# Antibody substitutions against a Bacillaceae ACT domain

The target is an ACT domain-containing protein from Bacillaceae: MPAHPNTAKVEISDANGSLELIGISIGGGKIEITELNGFELRLRGNHPAILVVHNDRYGTIAAVANVLAKFAINIGHMEVARKDVGQEALMTIEVDQNIDPAVLSELETLPNIIQVTQIAE

The starting antibody Fv, numbered sequentially along each chain, is: VH: QVQLVQSGAEVKKPGSSVKVSCKASGGNAKLGDIGWVRQAPGQGLEWVGSVIANYGTTNYARKFQGRVTITADKSSNIAYMELTSLRFEDTAVYYCARQHLFITLGETGQLNLVLDVWGQGTTVTVSS VL: QSALTQPPSASGSPGQSVTISCTGTYNDPGYRLIVSWYQQHAGKVPKLMIFETSSRPSGVPDRFSGSKSGNTASLTVSGLQAEDEADYYCSSGEGNEPIVVFGGGTKLTVL

Backbone model:
Amino acid sequence: MPAHPNTAKVEISDANGSLELIGISIGGGKIEITELNGFELRLRGNHPAILVVHNDRYGTIAAVANVLAKFAINIGHMEVARKDVGQEALMTIEVDQNIDPAVLSELETLPNIIQVTQIAE
Amino acid sequence: QVQLVQSGAEVKKPGSSVKVSCKASGGNAKLGDIGWVRQAPGQGLEWVGSVIANYGTTNYARKFQGRVTITADKSSNIAYMELTSLRFEDTAVYYCARQHLFITLGETGQLNLVLDVWGQGTTVTVSS
Amino acid sequence: QSALTQPPSASGSPGQSVTISCTGTYNDPGYRLIVSWYQQHAGKVPKLMIFETSSRPSGVPDRFSGSKSGNTASLTVSGLQAEDEADYYCSSGEGNEPIVVFGGGTKLTVL
Repeated sequence: MPAHPNTAKVEISDANGSLELIGISIGGGKIEITELNGFELRLRGNHPAILVVHNDRYGTIAAVANVLAKFAINIGHMEVARKDVGQEALMTIEVDQNIDPAVLSELETLPNIIQVTQIAE
Repeated sequence: QVQLVQSGAEVKKPGSSVKVSCKASGGNAKLGDIGWVRQAPGQGLEWVGSVIANYGTTNYARKFQGRVTITADKSSNIAYMELTSLRFEDTAVYYCARQHLFITLGETGQLNLVLDVWGQGTTVTVSS
Repeated sequence: QSALTQPPSASGSPGQSVTISCTGTYNDPGYRLIVSWYQQHAGKVPKLMIFETSSRPSGVPDRFSGSKSGNTASLTVSGLQAEDEADYYCSSGEGNEPIVVFGGGTKLTVL
């Protein structure tokens, strides 16, 4: 895709450089996140969201949705991106507000969950 | 809810090493990201280091770089913090805590690490 | 941004409100002060009270609130109770680095 003129980049630096988010300004103080570590996605960056890196296995999406329902968390938008079949996938979930750390902890206990990250408002 | 249970108190001599363990337990607990914080007697909280990403990466406070090693064994749900070349000023309570990464976007990305579940602490005393 | 300054002490009487400040010492353009607040009773482990400047975890009473103005974050404890007597620490990150910086702590005394 061609670069958007108002592209912003977030990179978590460590020895491996393991997390990179790319966002674009879409006017009115709103941001859309378009990429995470090469995964294509569409996520408003000024809207709370959770990012779930997971193994691409049956039932993983349902398990995550069940935890969110248990804690009465509404999902505004949800997207799943895959690198290749049977490999890692990224689930992006827009929510109404920042998620209680206790909910993030429960998500992290689910089978096939690799990492859960909060995109804060 | 996940609970973190730490190994018992240690008394060490200067120049030696200590390895503190932190086990996640409770229900279907998995070892998540773990941060380590210490508190010397009568002093405030001081971050030592952590494992941030599930890809096995670590990050250490500059003060401890070269002396600290943080590891995790996901199969046993135990994280470890090892501190070497101990000094008298390393006397402290060492806490492990479950950490969560929050990213806030603006003109530049900002990271905030939130520590929500804390272990009971491990007292390490360095004396001769 | 590498240091957070808190008053060493604060006090109030039962039923009053007390505000504890946490001031960043350096602010790079485009960065925002974003803090967590931790409560620690004497001899106890720290407890998360506020995250992301103003959000409350489940189980924290709504009389604890967080706010920010400029480069100073504030924890306000309203309806002060004896059990609120504790040390309070703010923490923040440092830009895009995965690290934690703690303030020096504030001892809150309930008179």

All structures and binding outcomes here are computational predictions, not measurements.

## CDR-H3 and its neighbors

The first step combines H:L101→Y in CDR-H3 with L:E52→R in CDR-L2, and gives a poorer predicted binder. (H: and L: mark the heavy and light chains; unprefixed residues are the target's.) H:L101 packs against I12 and T117 and pairs its backbone with Q118, while L:E52 only grazes N98 and A120. The variant cannot be placed reliably on the target. Tyrosine may be too bulky here, but either substitution could be responsible.

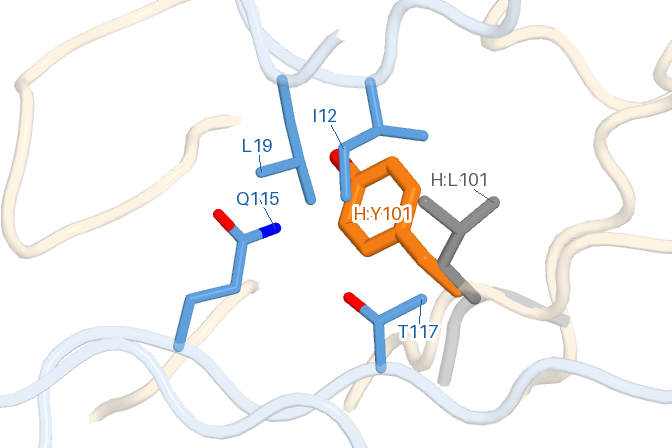
H:L101→Y near target I12, L19, Q115 and T117, with the old side chain gray, the new one orange and target residues blue. Dashes in these pictures mark polar contacts in a single prediction; the text counts only contacts that most of the models share.

H:A29→S in CDR-H1 leaves predicted binding about the same. Neither residue makes lasting contact with the target, so the hydroxyl has no evident partner. The starting design remains the running best.

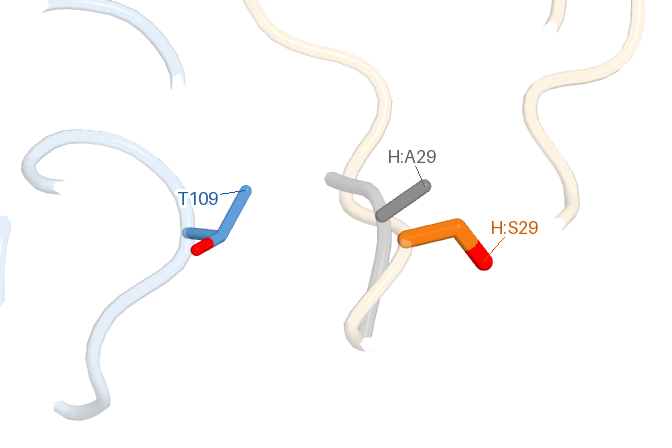
H:A29→S near target T109.

With H:D116→S in CDR-H3, the modelled interface improves. The aspartate rests on P101 and hydrogen-bonds to S105 in the target helix, whereas serine only brushes them. Elsewhere, H:T57 gains contact with S13 and H:E107 with G29. Removing a charge near the acidic D100 and E108 may outweigh the lost hydrogen bond. This becomes the running best.

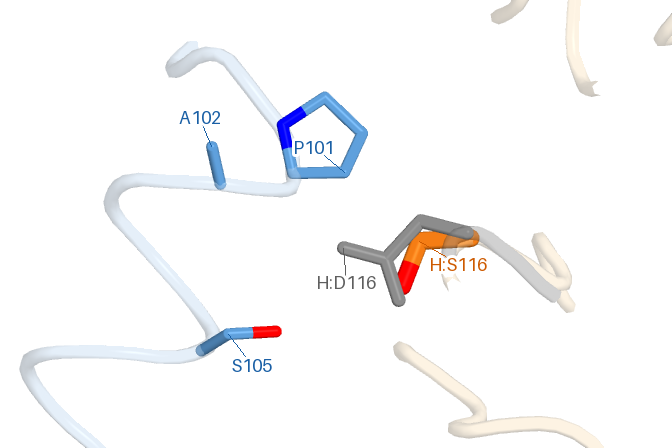
H:D116→S beside target P101, A102 and S105.

Pairing H:H100→F with H:F102→W, both in CDR-H3, is computed to be unfavorable. Phenylalanine still lies against the helix but cannot make the histidine's hydrogen bonds to S105 and E108. Tryptophan keeps the contacts with L104 and Q118 and adds N98. The lost polar bonds are a plausible cause, though the larger ring may also contribute.

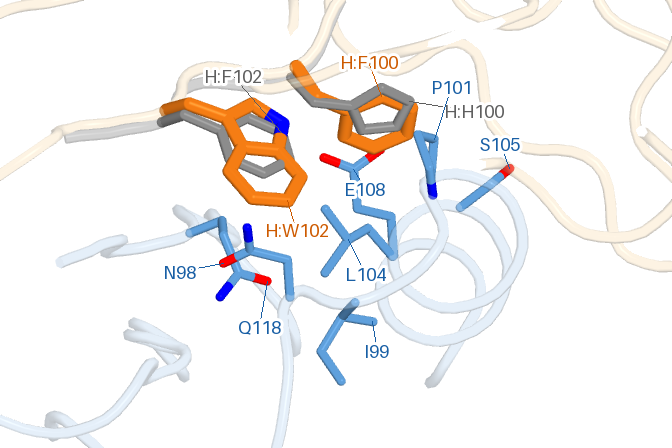
H:H100→F and H:F102→W among target N98, I99, P101, L104, S105, E108 and Q118.

H:I52→Y in CDR-H2 together with H:T104→R in CDR-H3 is predicted to destabilize the complex. Both original residues hardly reach the target. Tyrosine now meets I12, and arginine lies on A120 and hydrogen-bonds to the E121 backbone. However, H:L105 loses I119 and H:E107 loses G29, suggesting that the added bulk shifts the loop.

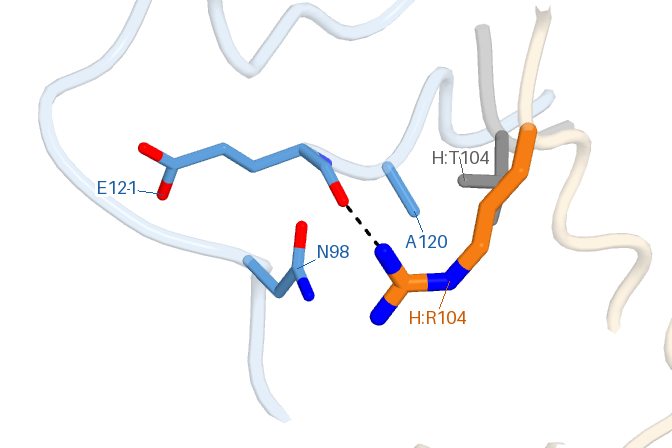
H:T104→R near target N98, A120 and E121.

## The CDR-H3 tip and the target strands

The modelled interface deteriorates with H:E107→R in CDR-H3 and L:S55→K in CDR-L2. The glutamate's contact with G29 disappears, as does the serine's faint touch on N98. Neither long, positive side chain finds a steady partner, so the pair appears to give up contact for nothing.

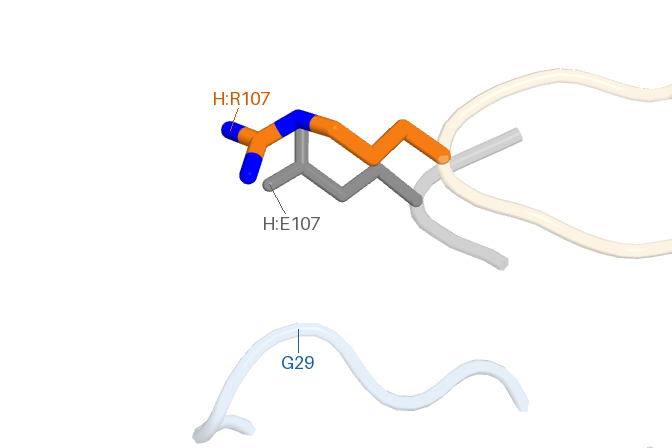
H:E107→R near target G29.

H:G106→N, at the loop tip, is computed to be neutral. Glycine forms a backbone hydrogen bond with I31, which asparagine only skims. That bond seems dispensable in this setting, and the substitution is not kept.

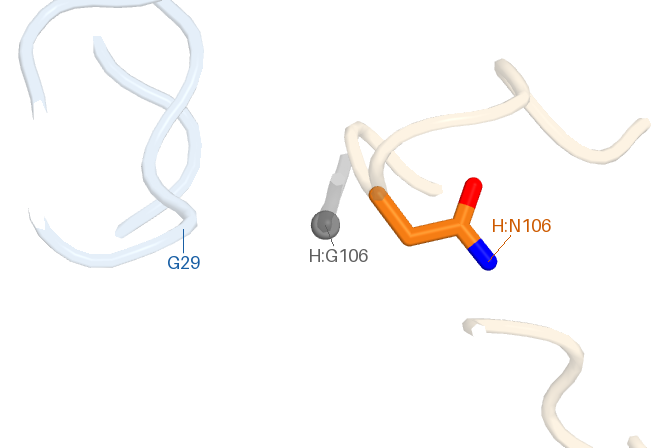
H:G106→N near target G29.

Nearby, H:T108→Y also leaves predicted binding essentially unchanged. Threonine is marginally in touch with I31, and the aromatic ring finds no stable place on the target. H:K30 gains a hydrogen bond to the E108 backbone while H:E107 leaves G29, changes that may offset each other.

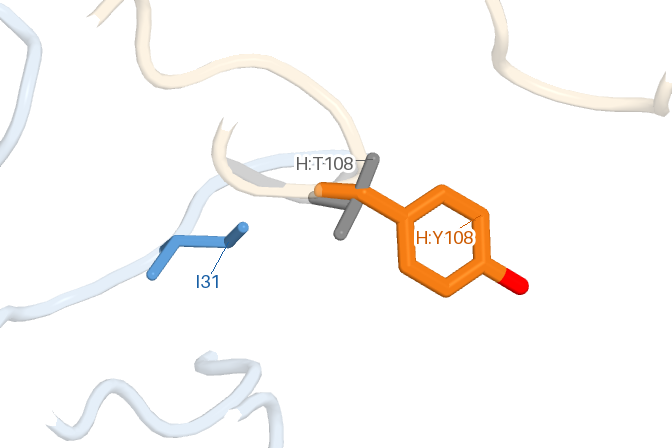
H:T108→Y near target I31.

H:F102→D yields a poorer predicted binder. Phenylalanine spans L104 on the helix and Q118 on the strand. Aspartate hydrogen-bonds to Q118 but abandons L104, and new light-chain contacts with N98 do not make up for it. This single substitution suggests that the site suits a nonpolar side chain better than a negative charge.

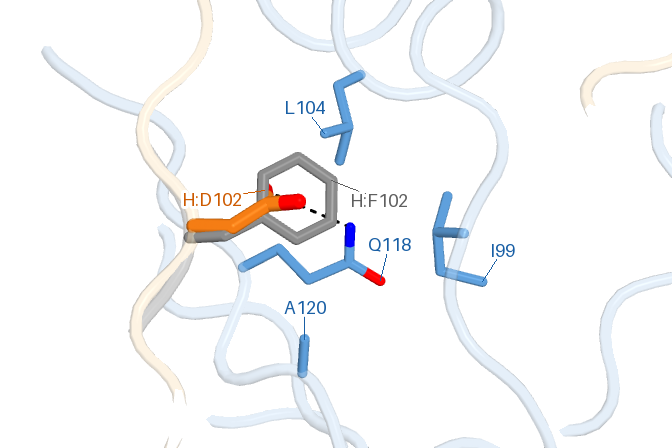
H:F102→D among target I99, L104, Q118 and A120.

Combining H:I103→T and H:L105→I in CDR-H3 is computed to be strongly unfavorable. Threonine preserves the backbone bonds to Q118 and A120 and still meets I119, but loses L21 and T117. H:L105 covers I31, I33, G45 and I119, of which isoleucine retains only I33. The two effects cannot be separated, but together they suggest that backbone pairing needs well-fitted hydrophobic side chains alongside it. The running best still carries only H:D116→S.

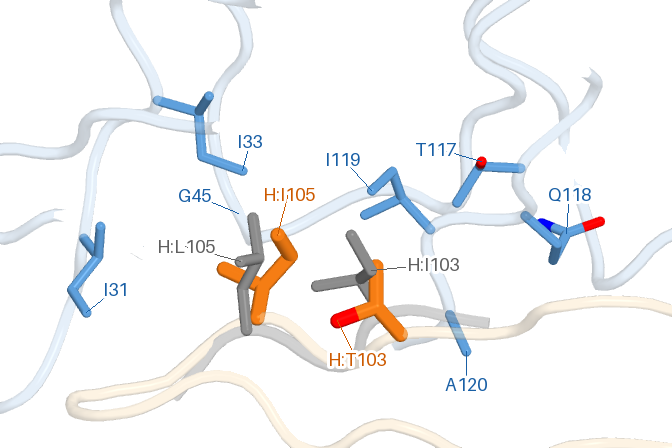
H:I103→T and H:L105→I against target I31, I33, G45 and T117 through A120.

## Around the helix and across the sheet

The next step, H:D33→T in CDR-H1 with L:S55→E in CDR-L2, gives a better predicted binder. The aspartate's hydrogen bond to Q115 gives way to a light touch of threonine on E108, and the glutamate, like serine, only grazes N98. H:T57 moves from S13 to S18, H:H100 loses its bond to E108, and H:L101 loses I12. These contacts do not explain the gain, although removing an acid near E108 might ease repulsion. Both substitutions carry forward.

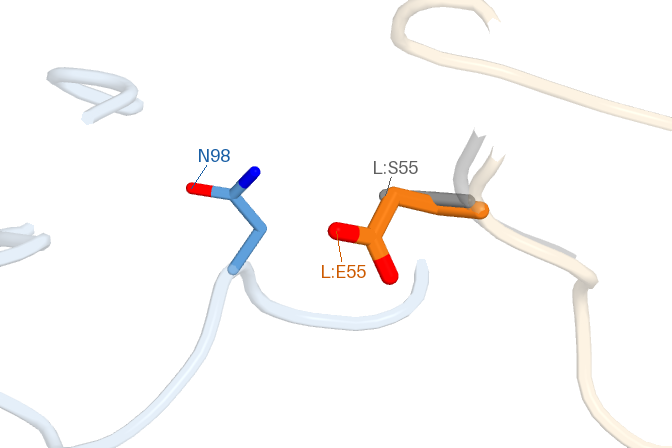
L:S55→E near target N98.

H:F102→V plus L:S58→W in CDR-L2 makes no appreciable difference to the modelled interface. Valine keeps Q118 but falls short of L104. Tryptophan retains the serine's backbone hydrogen bond to D100 and adds packing against F71, D100 and V103. A loss at one site may cancel a gain at the other, and neither is kept.

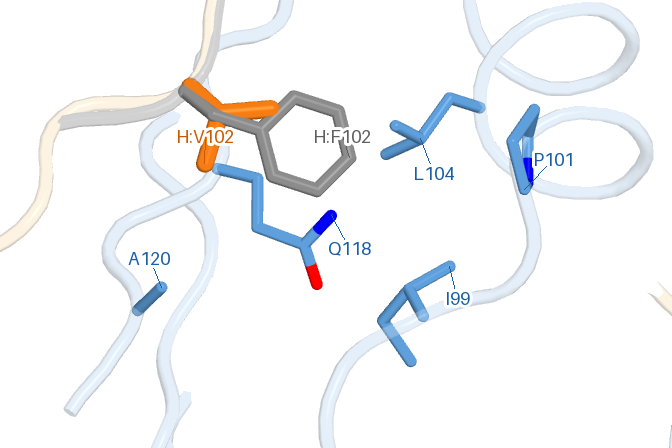
H:F102→V among target I99, P101, L104, Q118 and A120.

H:G109→I in CDR-H3 is predicted to stabilize the complex. Glycine scarcely reaches V10 and I12, whereas isoleucine settles onto V10, I31 and I33 of the target strands. H:T58 also gains hydrogen bonds to D14. Covering this hydrophobic patch is the likely benefit, and the substitution joins the running best.

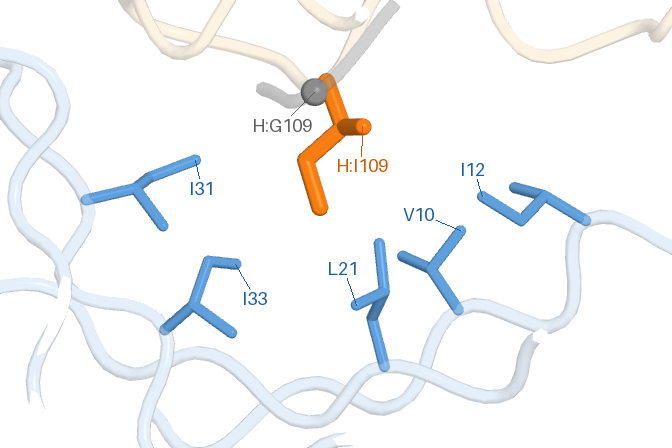
H:G109→I facing target V10, I12, L21, I31 and I33.

## The light chain, CDR-H2 and the base of CDR-H3

L:R32→P in CDR-L1 with L:E52→M in CDR-L2 is computationally neutral. Proline loses the arginine's slight contact with E121, and methionine stays as loosely associated with N98 and A120 as glutamate was. Both positions appear peripheral, and the running best stands.

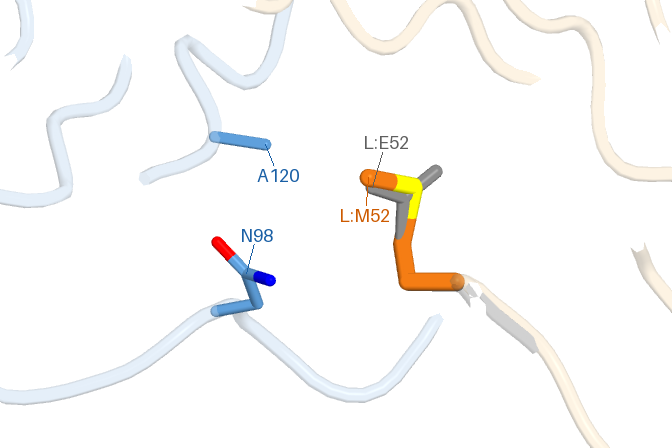
L:E52→M near target N98 and A120.

The modelled interface improves with H:T57→G in CDR-H2 and L:S58→F in CDR-L2. Threonine contacts S13 and hydrogen-bonds to the G17 backbone, while glycine only brushes that loop. Yet H:I52 now reaches L19, H:Y55 meets G17, and H:K30 bonds to the I113 backbone, perhaps because CDR-H2 can sit closer. Phenylalanine keeps the backbone bond to D100 and covers F71, D100 and V103, as tryptophan did. Either substitution could supply the gain, and both enter the running best.

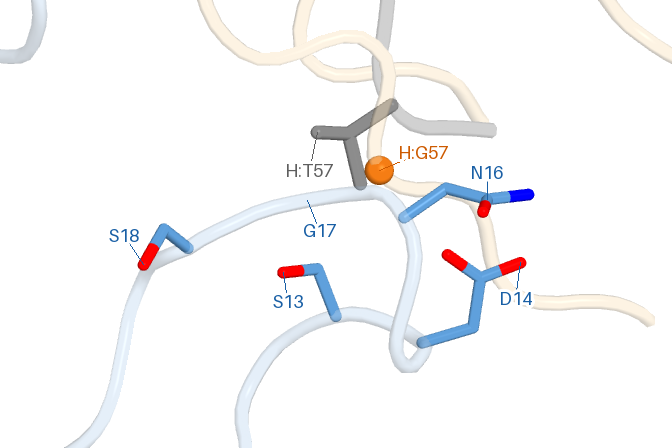
H:T57→G beside target S13, D14, N16, G17 and S18.

H:R98→H in CDR-H3 with L:F51→I in the framework leaves predicted binding about level. Histidine still packs against and hydrogen-bonds to S105, but loses the arginine's bond to that residue's backbone and its salt bridge with E108. Isoleucine takes over the contact with P101. H:T33 now hydrogen-bonds to E108, possibly compensating, while H:K30 trades its bonds to L110 and I113 for one to T109. The pair is not kept.

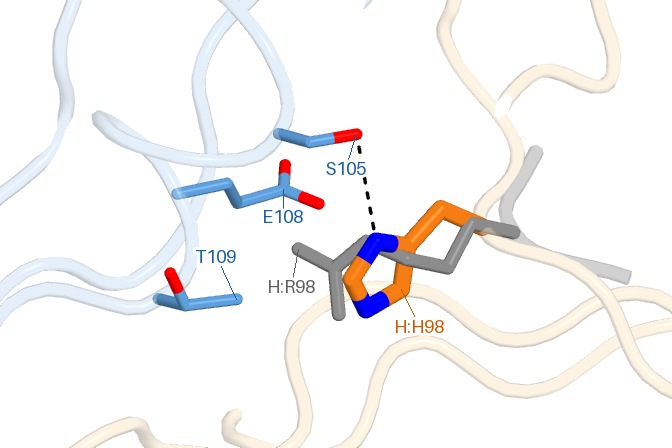
H:R98→H beside target S105, E108 and T109.

## What the target wants from a binder

The best design carries H:D33→T, H:T57→G, H:G109→I, H:D116→S, L:S55→E and L:S58→F, and is a far better predicted binder than the start: VH: QVQLVQSGAEVKKPGSSVKVSCKASGGNAKLGTIGWVRQAPGQGLEWVGSVIANYGGTNYARKFQGRVTITADKSSNIAYMELTSLRFEDTAVYYCARQHLFITLGETIQLNLVLSVWGQGTTVTVSS VL: QSALTQPPSASGSPGQSVTISCTGTYNDPGYRLIVSWYQQHAGKVPKLMIFETSERPFGVPDRFSGSKSGNTASLTVSGLQAEDEADYYCSSGEGNEPIVVFGGGTKLTVL

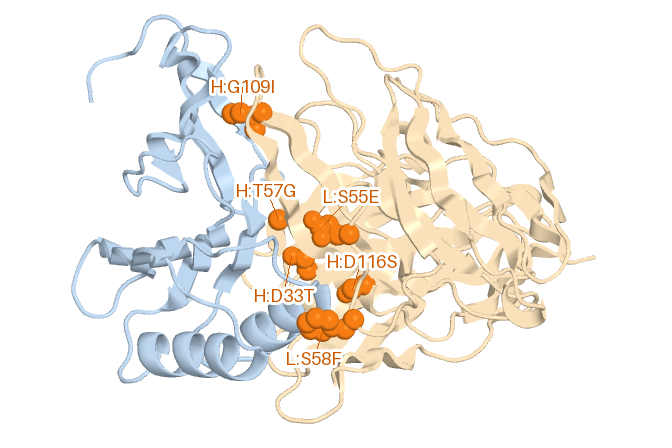
The final complex, with the target pale blue, the binder pale orange and side chains that differ from the start as orange spheres.

The predictions favor a CDR-H3 that pairs its backbone with Q118 and A120 and covers the target strands with aliphatic side chains. H:L101 meets I12 and T117, H:I103 meets L21, T117 and I119, H:L105 meets I33, and H:I109 covers V10, I31 and I33. Of these, only H:I109 is tested alone.

Along the helix, they favor phenylalanine at H:102 against L104, a hydrogen-bonding residue such as histidine at H:100 for S105, and small, uncharged serine at H:116. The H:R98 salt bridge appears replaceable. An aromatic at L:58 over F71 and V103, glycine at H:57, threonine at H:33 and glutamate at L:55 are supported only as members of pairs. H:K30, H:N54 and H:Y55 also hold the target around I113 and I114, but are never varied.

The models argue against aspartate at H:102 or H:116, and against changing H:I103 to threonine together with H:L105 to isoleucine. They also suggest caution with extra bulk at H:101 and with long, positive side chains at the rim. New hydrogen bonds alone do not ensure a predicted gain, and covering nearby hydrophobic surface looks more promising.